The target was the STAS domain-containing protein from Thiomicrospira.

Target sequence: MSSQVTLPENLTIHHINDHFAELKQSILSENENLVFDAGQIDSIDTSGLQMLLALVENLKSREVSFNWQNVNSTLKDNALNIGLVSQLQLQ

Starting nanobody, numbered sequentially along the chain: QVQLVESGGGSVQAGGSLRLSCAASGVTSSIKLMGWFRQAPGKQREFVAAIRTRIKMTYYADSVKGRFTITRDNAKNTMYLQMDSLKPEDTAVYYCNAGSPQRPDGPWDYWGQGTQVTVSS

Predicted starting complex, target first:
């Protein structure tokens, strides 16, 4: 069994706490293959990137495999600006 | 308290496509996950696909990944399974299910009556 999550359009400090609770809980309970679909991301700030990093680091620590689909310039350029491209595995 | 109605089953030749629908009615506010299982003659019921109702997260069995697509119409409380590149081994009764499990392996609270899908070679 594999799963896919479509990340929301706005991954910013204004949306992080209220919109992401169930999404974070669902990702943190995942124990198999996970695909992040980044195609709908329209805006992302440092808080959003740090949340994604925490999720990715949790997956790595539990040896849960994951990969990205539809990575757009919004996600990649903002991750590059703060040095997180390799840690998020966005290559 | 929740009723699930499947539709869209039928017969198709290998390589063809079908689209299943599952409409949920009743007290649906507690439903967090909707999905499809299937049972071929003489086999155990197996997971096919599932979708969360409140976030955009989907799950697929490895045997259908890349060929089947699950979607949901939030306004209609209706889930769809688009089945492309169908194979004879996809022949089964397909059951809609719903509930609030943390993962698609269960437990599930509600089950539909099933709809037959037949794929001929």
């Amino acid at each position: 069994m594999s799963s896919q999550v479509t990340l929301p359009e706005n991954l910013t400090i204004h949306h992080i706490n209220d919109h992401f609770a169930e999404l974070k809980q669902s990702i943190l309970s995942e124990n198999e293959n996970l695909v992040f679909d980044a195609g709908q991301i329209d805006s992302i700030d440092t808080s959003g990137l740090q949340m994604l990093l925490a999720l990715v680091e949790n997956l790595k620590s539990r040896e849960v495999s994951f990969n990205w689909q539809n990575v757009n310039s919004t996600l990649k350029d903002n991750a590059l600006n703060i040095g997180l491209v390799s840690q998020l595995q966005l290559q | 308290q929740v009723q699930l109605v499947e539709s869209g089953g039928g017969s198709v030749q290998a390589g063809g496509s079908l689209r299943l629908s599952c409409a949920a009615s009743g007290v649906t506010s507690s439903i967090k996950l909707m999905g499809w299982f299937r049972q071929a003659p003489g086999k155990q019921r197996e997971f096919v696909a599932a979708i969360r109702t409140r976030i955009k997260m989907t799950y697929y069995a490895d045997s259908v990944k890349g060929r089947f697509t699950i979607t949901r119409d939030n306004a209609k409380n209706t889930m769809y399974l688009q089945m492309d590149s169908l194979k004879p081994e996809d022949t089964a009764v397909y059951y809609c299910n719903a509930g609030s499990p943390q993962r698609p392996d269960g437990p599930w609270d509600y089950w539909g009556q099933g709809t037959q899908v037949t794929v001929s070679s």

All structures and outcomes here are computed predictions that have not been tested by experiment.

The first candidate combined I55H, T58L and Y59S in the binder's CDR2, and these appeared to compromise predicted binding severely. In the starting design, I55 had rested against the target's helical E22 and L23, T58 had hydrogen-bonded to the backbone of target Q4, and Y59 had covered target M1 and S3. The candidate could not be placed reliably on the target. With all three changed together, no single substitution could be blamed.

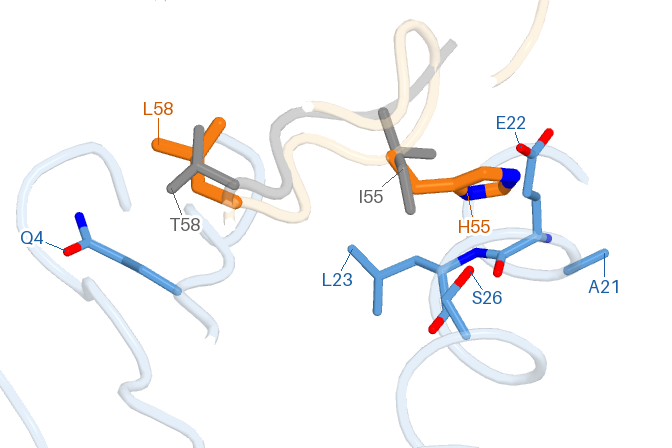
I55H and T58L laid onto the earlier pose near target Q4, E22, L23 and S26, with old side chains gray, new ones orange and target residues blue. Only one of the repeated predictions is pictured each time, with dashes for its possible hydrogen bonds; only those that persist from model to model count as bonds in the text.

For R52K, also in CDR2, the predicted binding verdict was favorable. The arginine had only grazed S26 on the target helix, whereas the lysine lay against it and formed a hydrogen bond. Lysine keeps the positive charge in a smaller tip, which may have fitted more easily beside the serine. Elsewhere, binder Y59 gained a hydrogen bond to target E30, while binder R103 lost one to target N31. This became the best design so far, and K52 was carried forward.

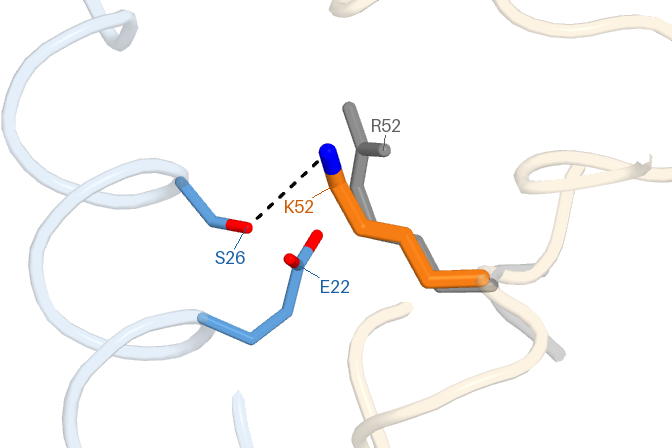
R52K beside target E22 and S26.

On the next prediction, I55L with the CDR3 substitutions R103S and P104S would make binding much weaker. Binder R103 had formed a salt bridge with target E30, and P104 had touched target M1. Serine offers neither arginine's charge nor proline's rigid ring, and leucine branches at a different carbon from isoleucine. Any of these differences might have mattered, but no dependable pose emerged to tell them apart.

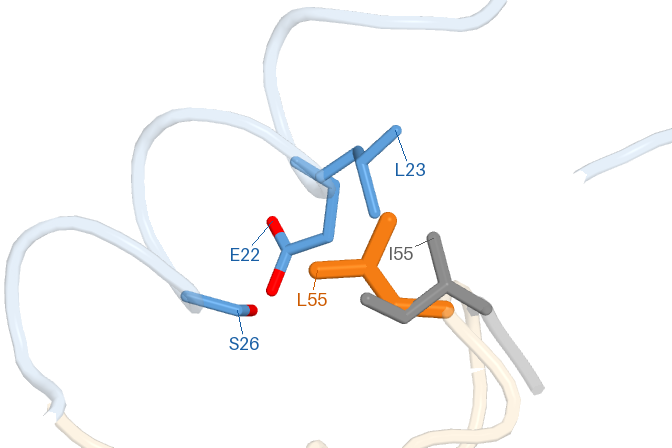
I55L laid onto the earlier pose near target E22, L23 and S26.

Introduced together, K52R, I55V and S100T gave a predicted affinity that was greatly compromised. Yet the restored arginine kept the hydrogen bond to target S26, the valine still met target E22 and L23, and CDR3 position 100 made no lasting contact with either side chain. Binder M57 even gained contact with S26. The contacts did not explain so large a decline.

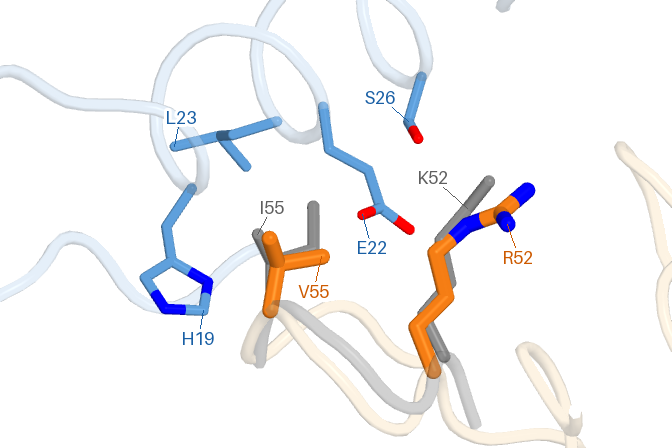
I55V and K52R among target H19, E22, L23 and S26.

Per the modelling, R54G in CDR2 appeared to weaken binding. The arginine had lain against target E22, which glycine, having no side chain, hardly reached. Binder I55 gained a backbone hydrogen bond to E22, but K52 lost its close fit against target S26. The reduced contact with the helix may have been costly in this setting, and the R52K design remained the best so far.

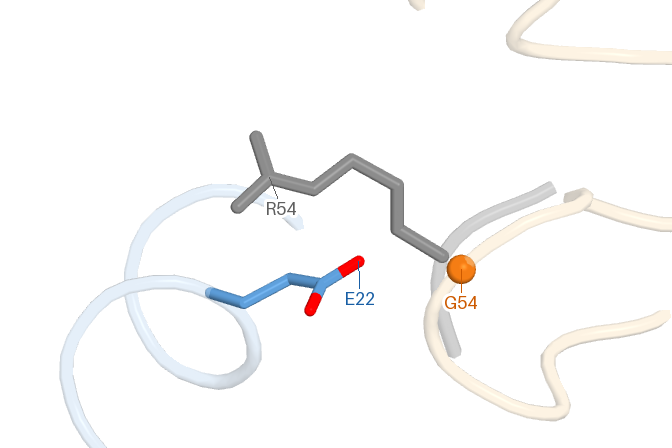
R54G next to target E22.

Looking at T58L, Q102K and R103Y together, the computed verdict on binding was strongly unfavorable. Binder T58 had paired its backbone with target Q4, Q102 in CDR3 had leaned on the helical Q25, and R103 had bridged to E30. The model found no convincing arrangement for this candidate. The lost charge pair was one possible cause, as was replacing threonine, which favors the extended backbone used in strand pairing.

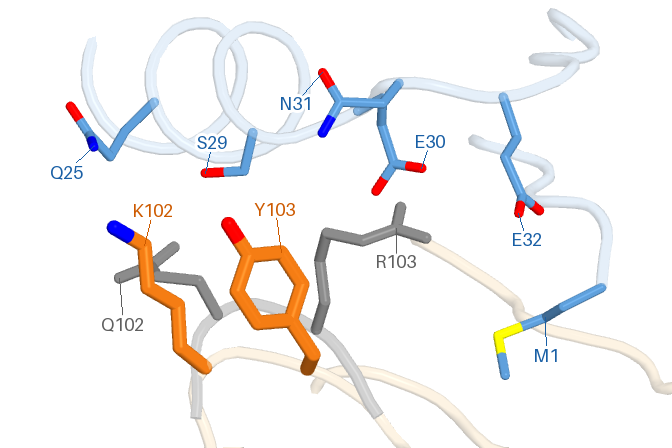
R103Y and Q102K near target M1, Q25, S29, E30 and N31.

By the model's estimate, I55R alone would make binding far weaker. The isoleucine had sat against target L23 and E22, and with arginine there the complex no longer had a trustworthy pose. A positive charge near a glutamate can look attractive, but glutamate also has a nonpolar stem. Together with the leucine, that stem probably formed a patch better suited to a compact hydrophobic residue than to a long, charged one.

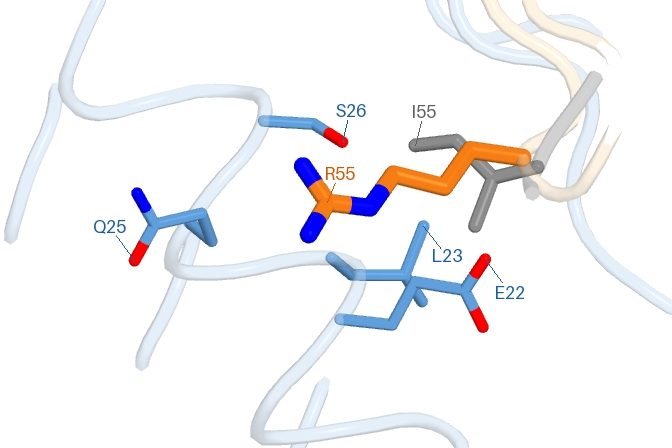
I55R near target E22, L23, Q25 and S26.

Placed in the binder by itself, R103Y gave a lower predicted affinity. The salt bridge to E30, in a target loop, gave way to tyrosine lying across target M1, S29 and E30. Binder M57 and Y59 also lost their contacts with E30. The ring offered a broad surface, but apparently that could not replace the charge pair and the interactions around it.

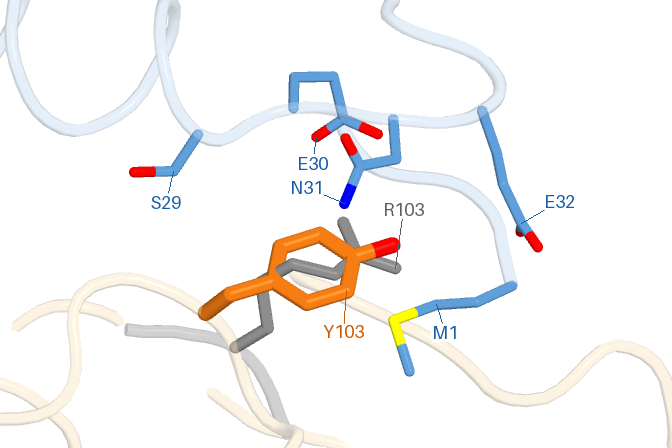
R103Y among target M1, S29, E30 and N31.

In the predictions, the CDR2 substitutions K56A, T58N and Y59H appeared to damage binding heavily. Binder K56 and T58 had made backbone hydrogen bonds to target T6 and Q4, in the manner of neighboring strands in a sheet. K56 had also bonded to target Q40, while Y59 had covered M1 and S3 and bonded to E30. No reliable pose remained. Backbone bonds do not use side chains directly, but alanine and asparagine favor strands less than threonine does, so the pairing may have suffered.

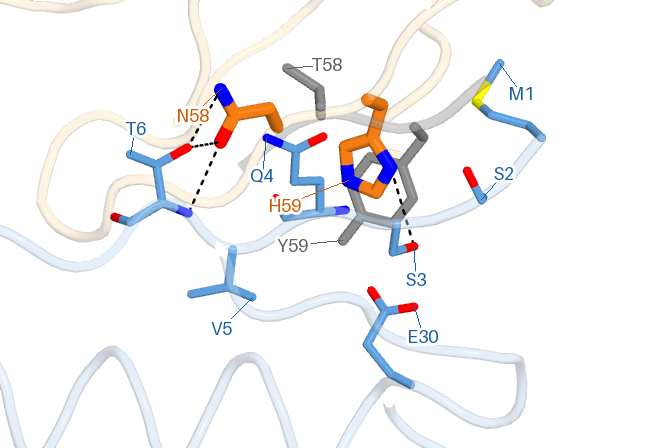
Y59H and T58N along target residues M1 to T6 and near E30.

For R103Q, the modelled binding verdict was very unfavorable. Where arginine had paired with target E30, glutamine held no consistent contact with the target. Binder M57 gained contact with target S26, while K52 stopped nestling against it. Glutamine is polar but shorter and neutral, which suggested that hydrogen-bonding ability was not enough at this position. It seemed to lack both arginine's charge and the surface with which tyrosine had partly compensated.

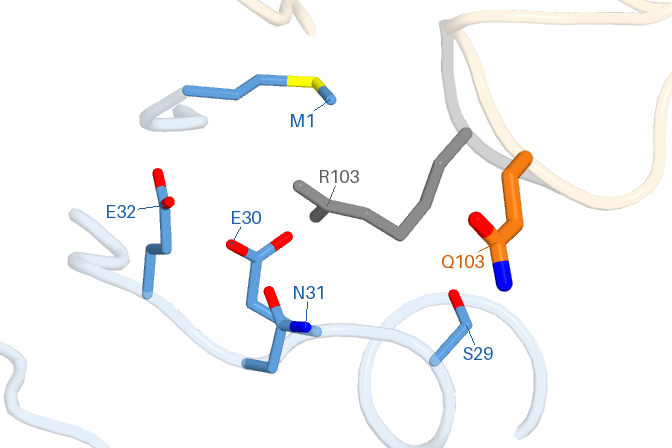
R103Q near target M1, S29, E30 and N31.

As computed, R103D would make binding much weaker. It replaced the positive partner of target E30 with a short, negative side chain, and the binder could no longer be positioned with confidence. Repulsion between the two acids was a likely contributor. Taken with the tyrosine and glutamine results, this pointed to a need for positive charge and reach at position 103.

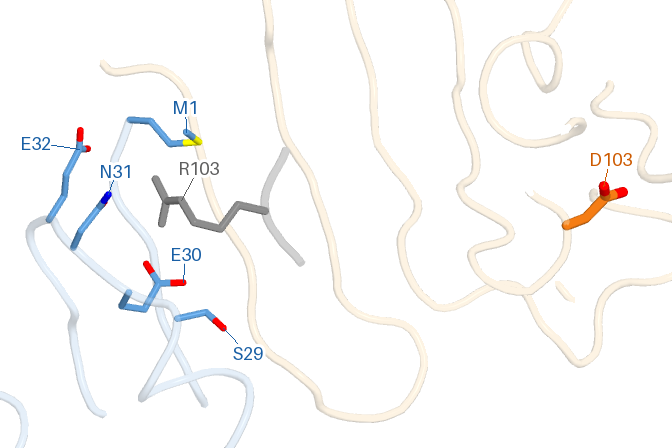
R103D laid onto the earlier pose near target M1, S29, E30 and N31.

Brought into the binder together, M57V, Y59K and Q102S gave a sharply reduced predicted affinity. Binder M57 had spanned target V5 and E30, Y59 had engaged M1, S3 and E30, and Q102 had touched Q25. The candidate's placement was too uncertain to read new contacts. Valine and serine shorten their side chains and lysine removes an aromatic face, so lost packing was plausible, though the individual effects were unknown.

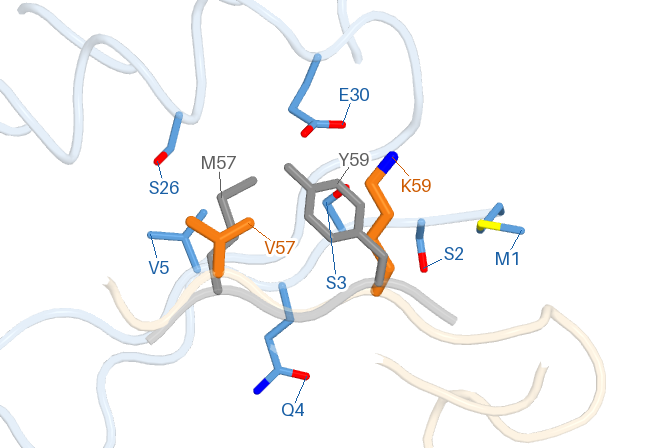
Y59K and M57V near target M1, S3, V5, S26 and E30.

Per the model, R54G with the CDR3 substitutions Q102L and G106E appeared to boost binding. Glycine again only brushed target E22, and binder K52 again lost its packing against S26. Leucine took over the contact with target Q25, E106 made no persistent contact, and R103 regained its hydrogen bond to target N31.

Since R54G alone had been unfavorable, the gain presumably involved one or both CDR3 substitutions. Leucine may have suited the nonpolar stem of Q25, or glutamate may have restrained the loop, but neither was tested alone. This became the best design so far, and all three substitutions were carried forward.

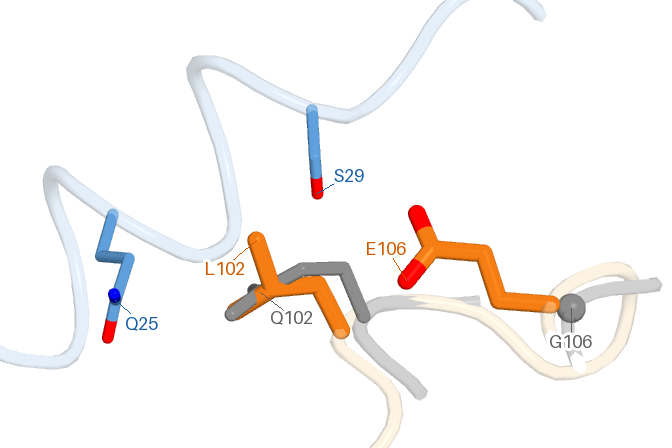
Q102L and G106E, shown with target Q25 and S29.

Looking at K56D, the predicted binding verdict was roughly neutral. Aspartate kept the backbone hydrogen bond and packing with target T6 but lost lysine's hydrogen bond to target Q40. Binder R103 also lost contact with target S29. That a charge reversal changed so little suggested that position 56 worked mainly through its backbone. The best design so far kept K56.

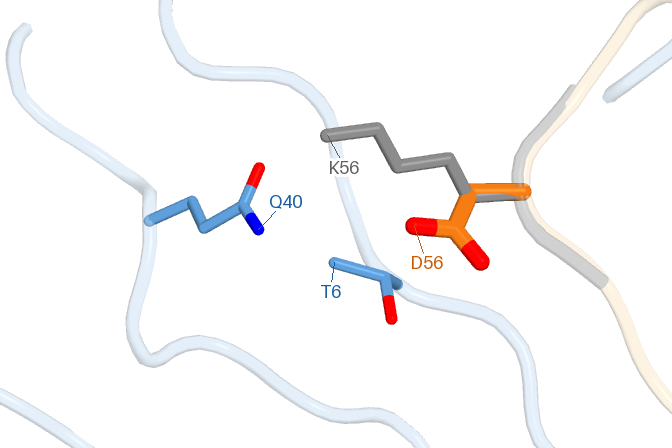
K56D beside target T6 and Q40.

On this prediction, the set G54I, I55V and L102N would make binding weaker. Isoleucine restored contact with target E22, and valine still touched E22 and L23, but asparagine only skimmed target Q25 and S29. Binder K52 and Y59 gained packing against target S26 and E30, respectively. Those additions did not yield a better result, perhaps because the smaller valine or the polar asparagine covered the helix less well.

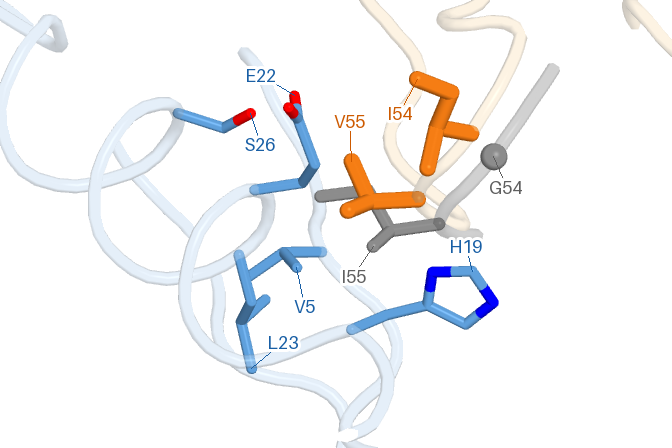
I55V and G54I near target V5, H19, E22, L23 and S26.

Introduced as a group, G54R, I55V and L102T gave a compromised predicted affinity. Arginine lay against target E22 again and valine kept both helix contacts, while threonine left target Q25 and scarcely reached S29. Binder K52 and Y59 made the same gains as in the previous candidate, and R103 lost contact with S29. Both candidates had shortened I55 and replaced L102, so either change could have driven the decline.

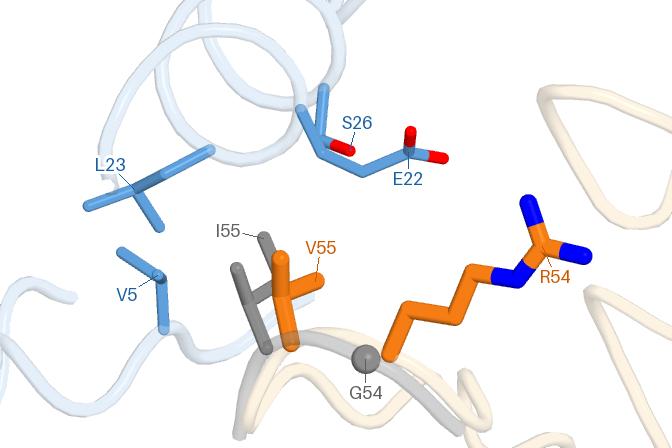
I55V and G54R near target V5, E22, L23 and S26.

The best design overall carried R52K, R54G, Q102L and G106E. It was predicted to bind far better than the starting nanobody, with moderate confidence in the modelled interface.

Final sequence: QVQLVESGGGSVQAGGSLRLSCAASGVTSSIKLMGWFRQAPGKQREFVAAIKTGIKMTYYADSVKGRFTITRDNAKNTMYLQMDSLKPEDTAVYYCNAGSPLRPDEPWDYWGQGTQVTVSS

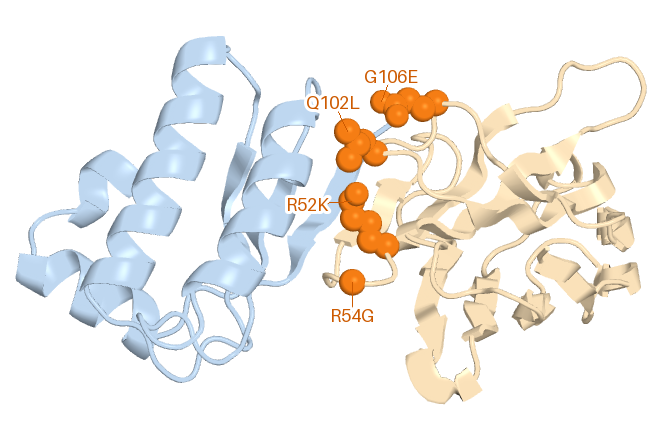
The whole final complex, with the target pale blue, the binder pale orange and side chains that differ from the start as orange spheres.

Against this target, the predictions favored a binder that paired with the N-terminal strand while covering the nearby helix. Binder positions 56, 58 and 60 supplied backbone hydrogen bonds to target T6, Q4 and S2, and position 56 tolerated a charge reversal. Binder M57 reached target V5, S26 and E30, Y59 covered M1 and S3 and bonded to E30, and framework F47 and CDR3 P104 also touched M1. The results favored keeping T58, M57 and Y59, although these were only ever changed alongside other residues.

On the helix, the predictions favored lysine at 52 for target S26 and isoleucine at 55 for E22 and L23. Arginine at 55 was strongly disfavored, and every combination containing histidine, leucine or valine there also fared worse. Leucine at 102 against target Q25 belonged to the best combination, as did G54 and E106, but glycine at 54 was unfavorable on its own.

The best-supported preference was for arginine at 103, with the length and positive charge to pair with target E30 and reach N31. The predictions argued against an aromatic residue there, and more strongly against a neutral amide or an acid.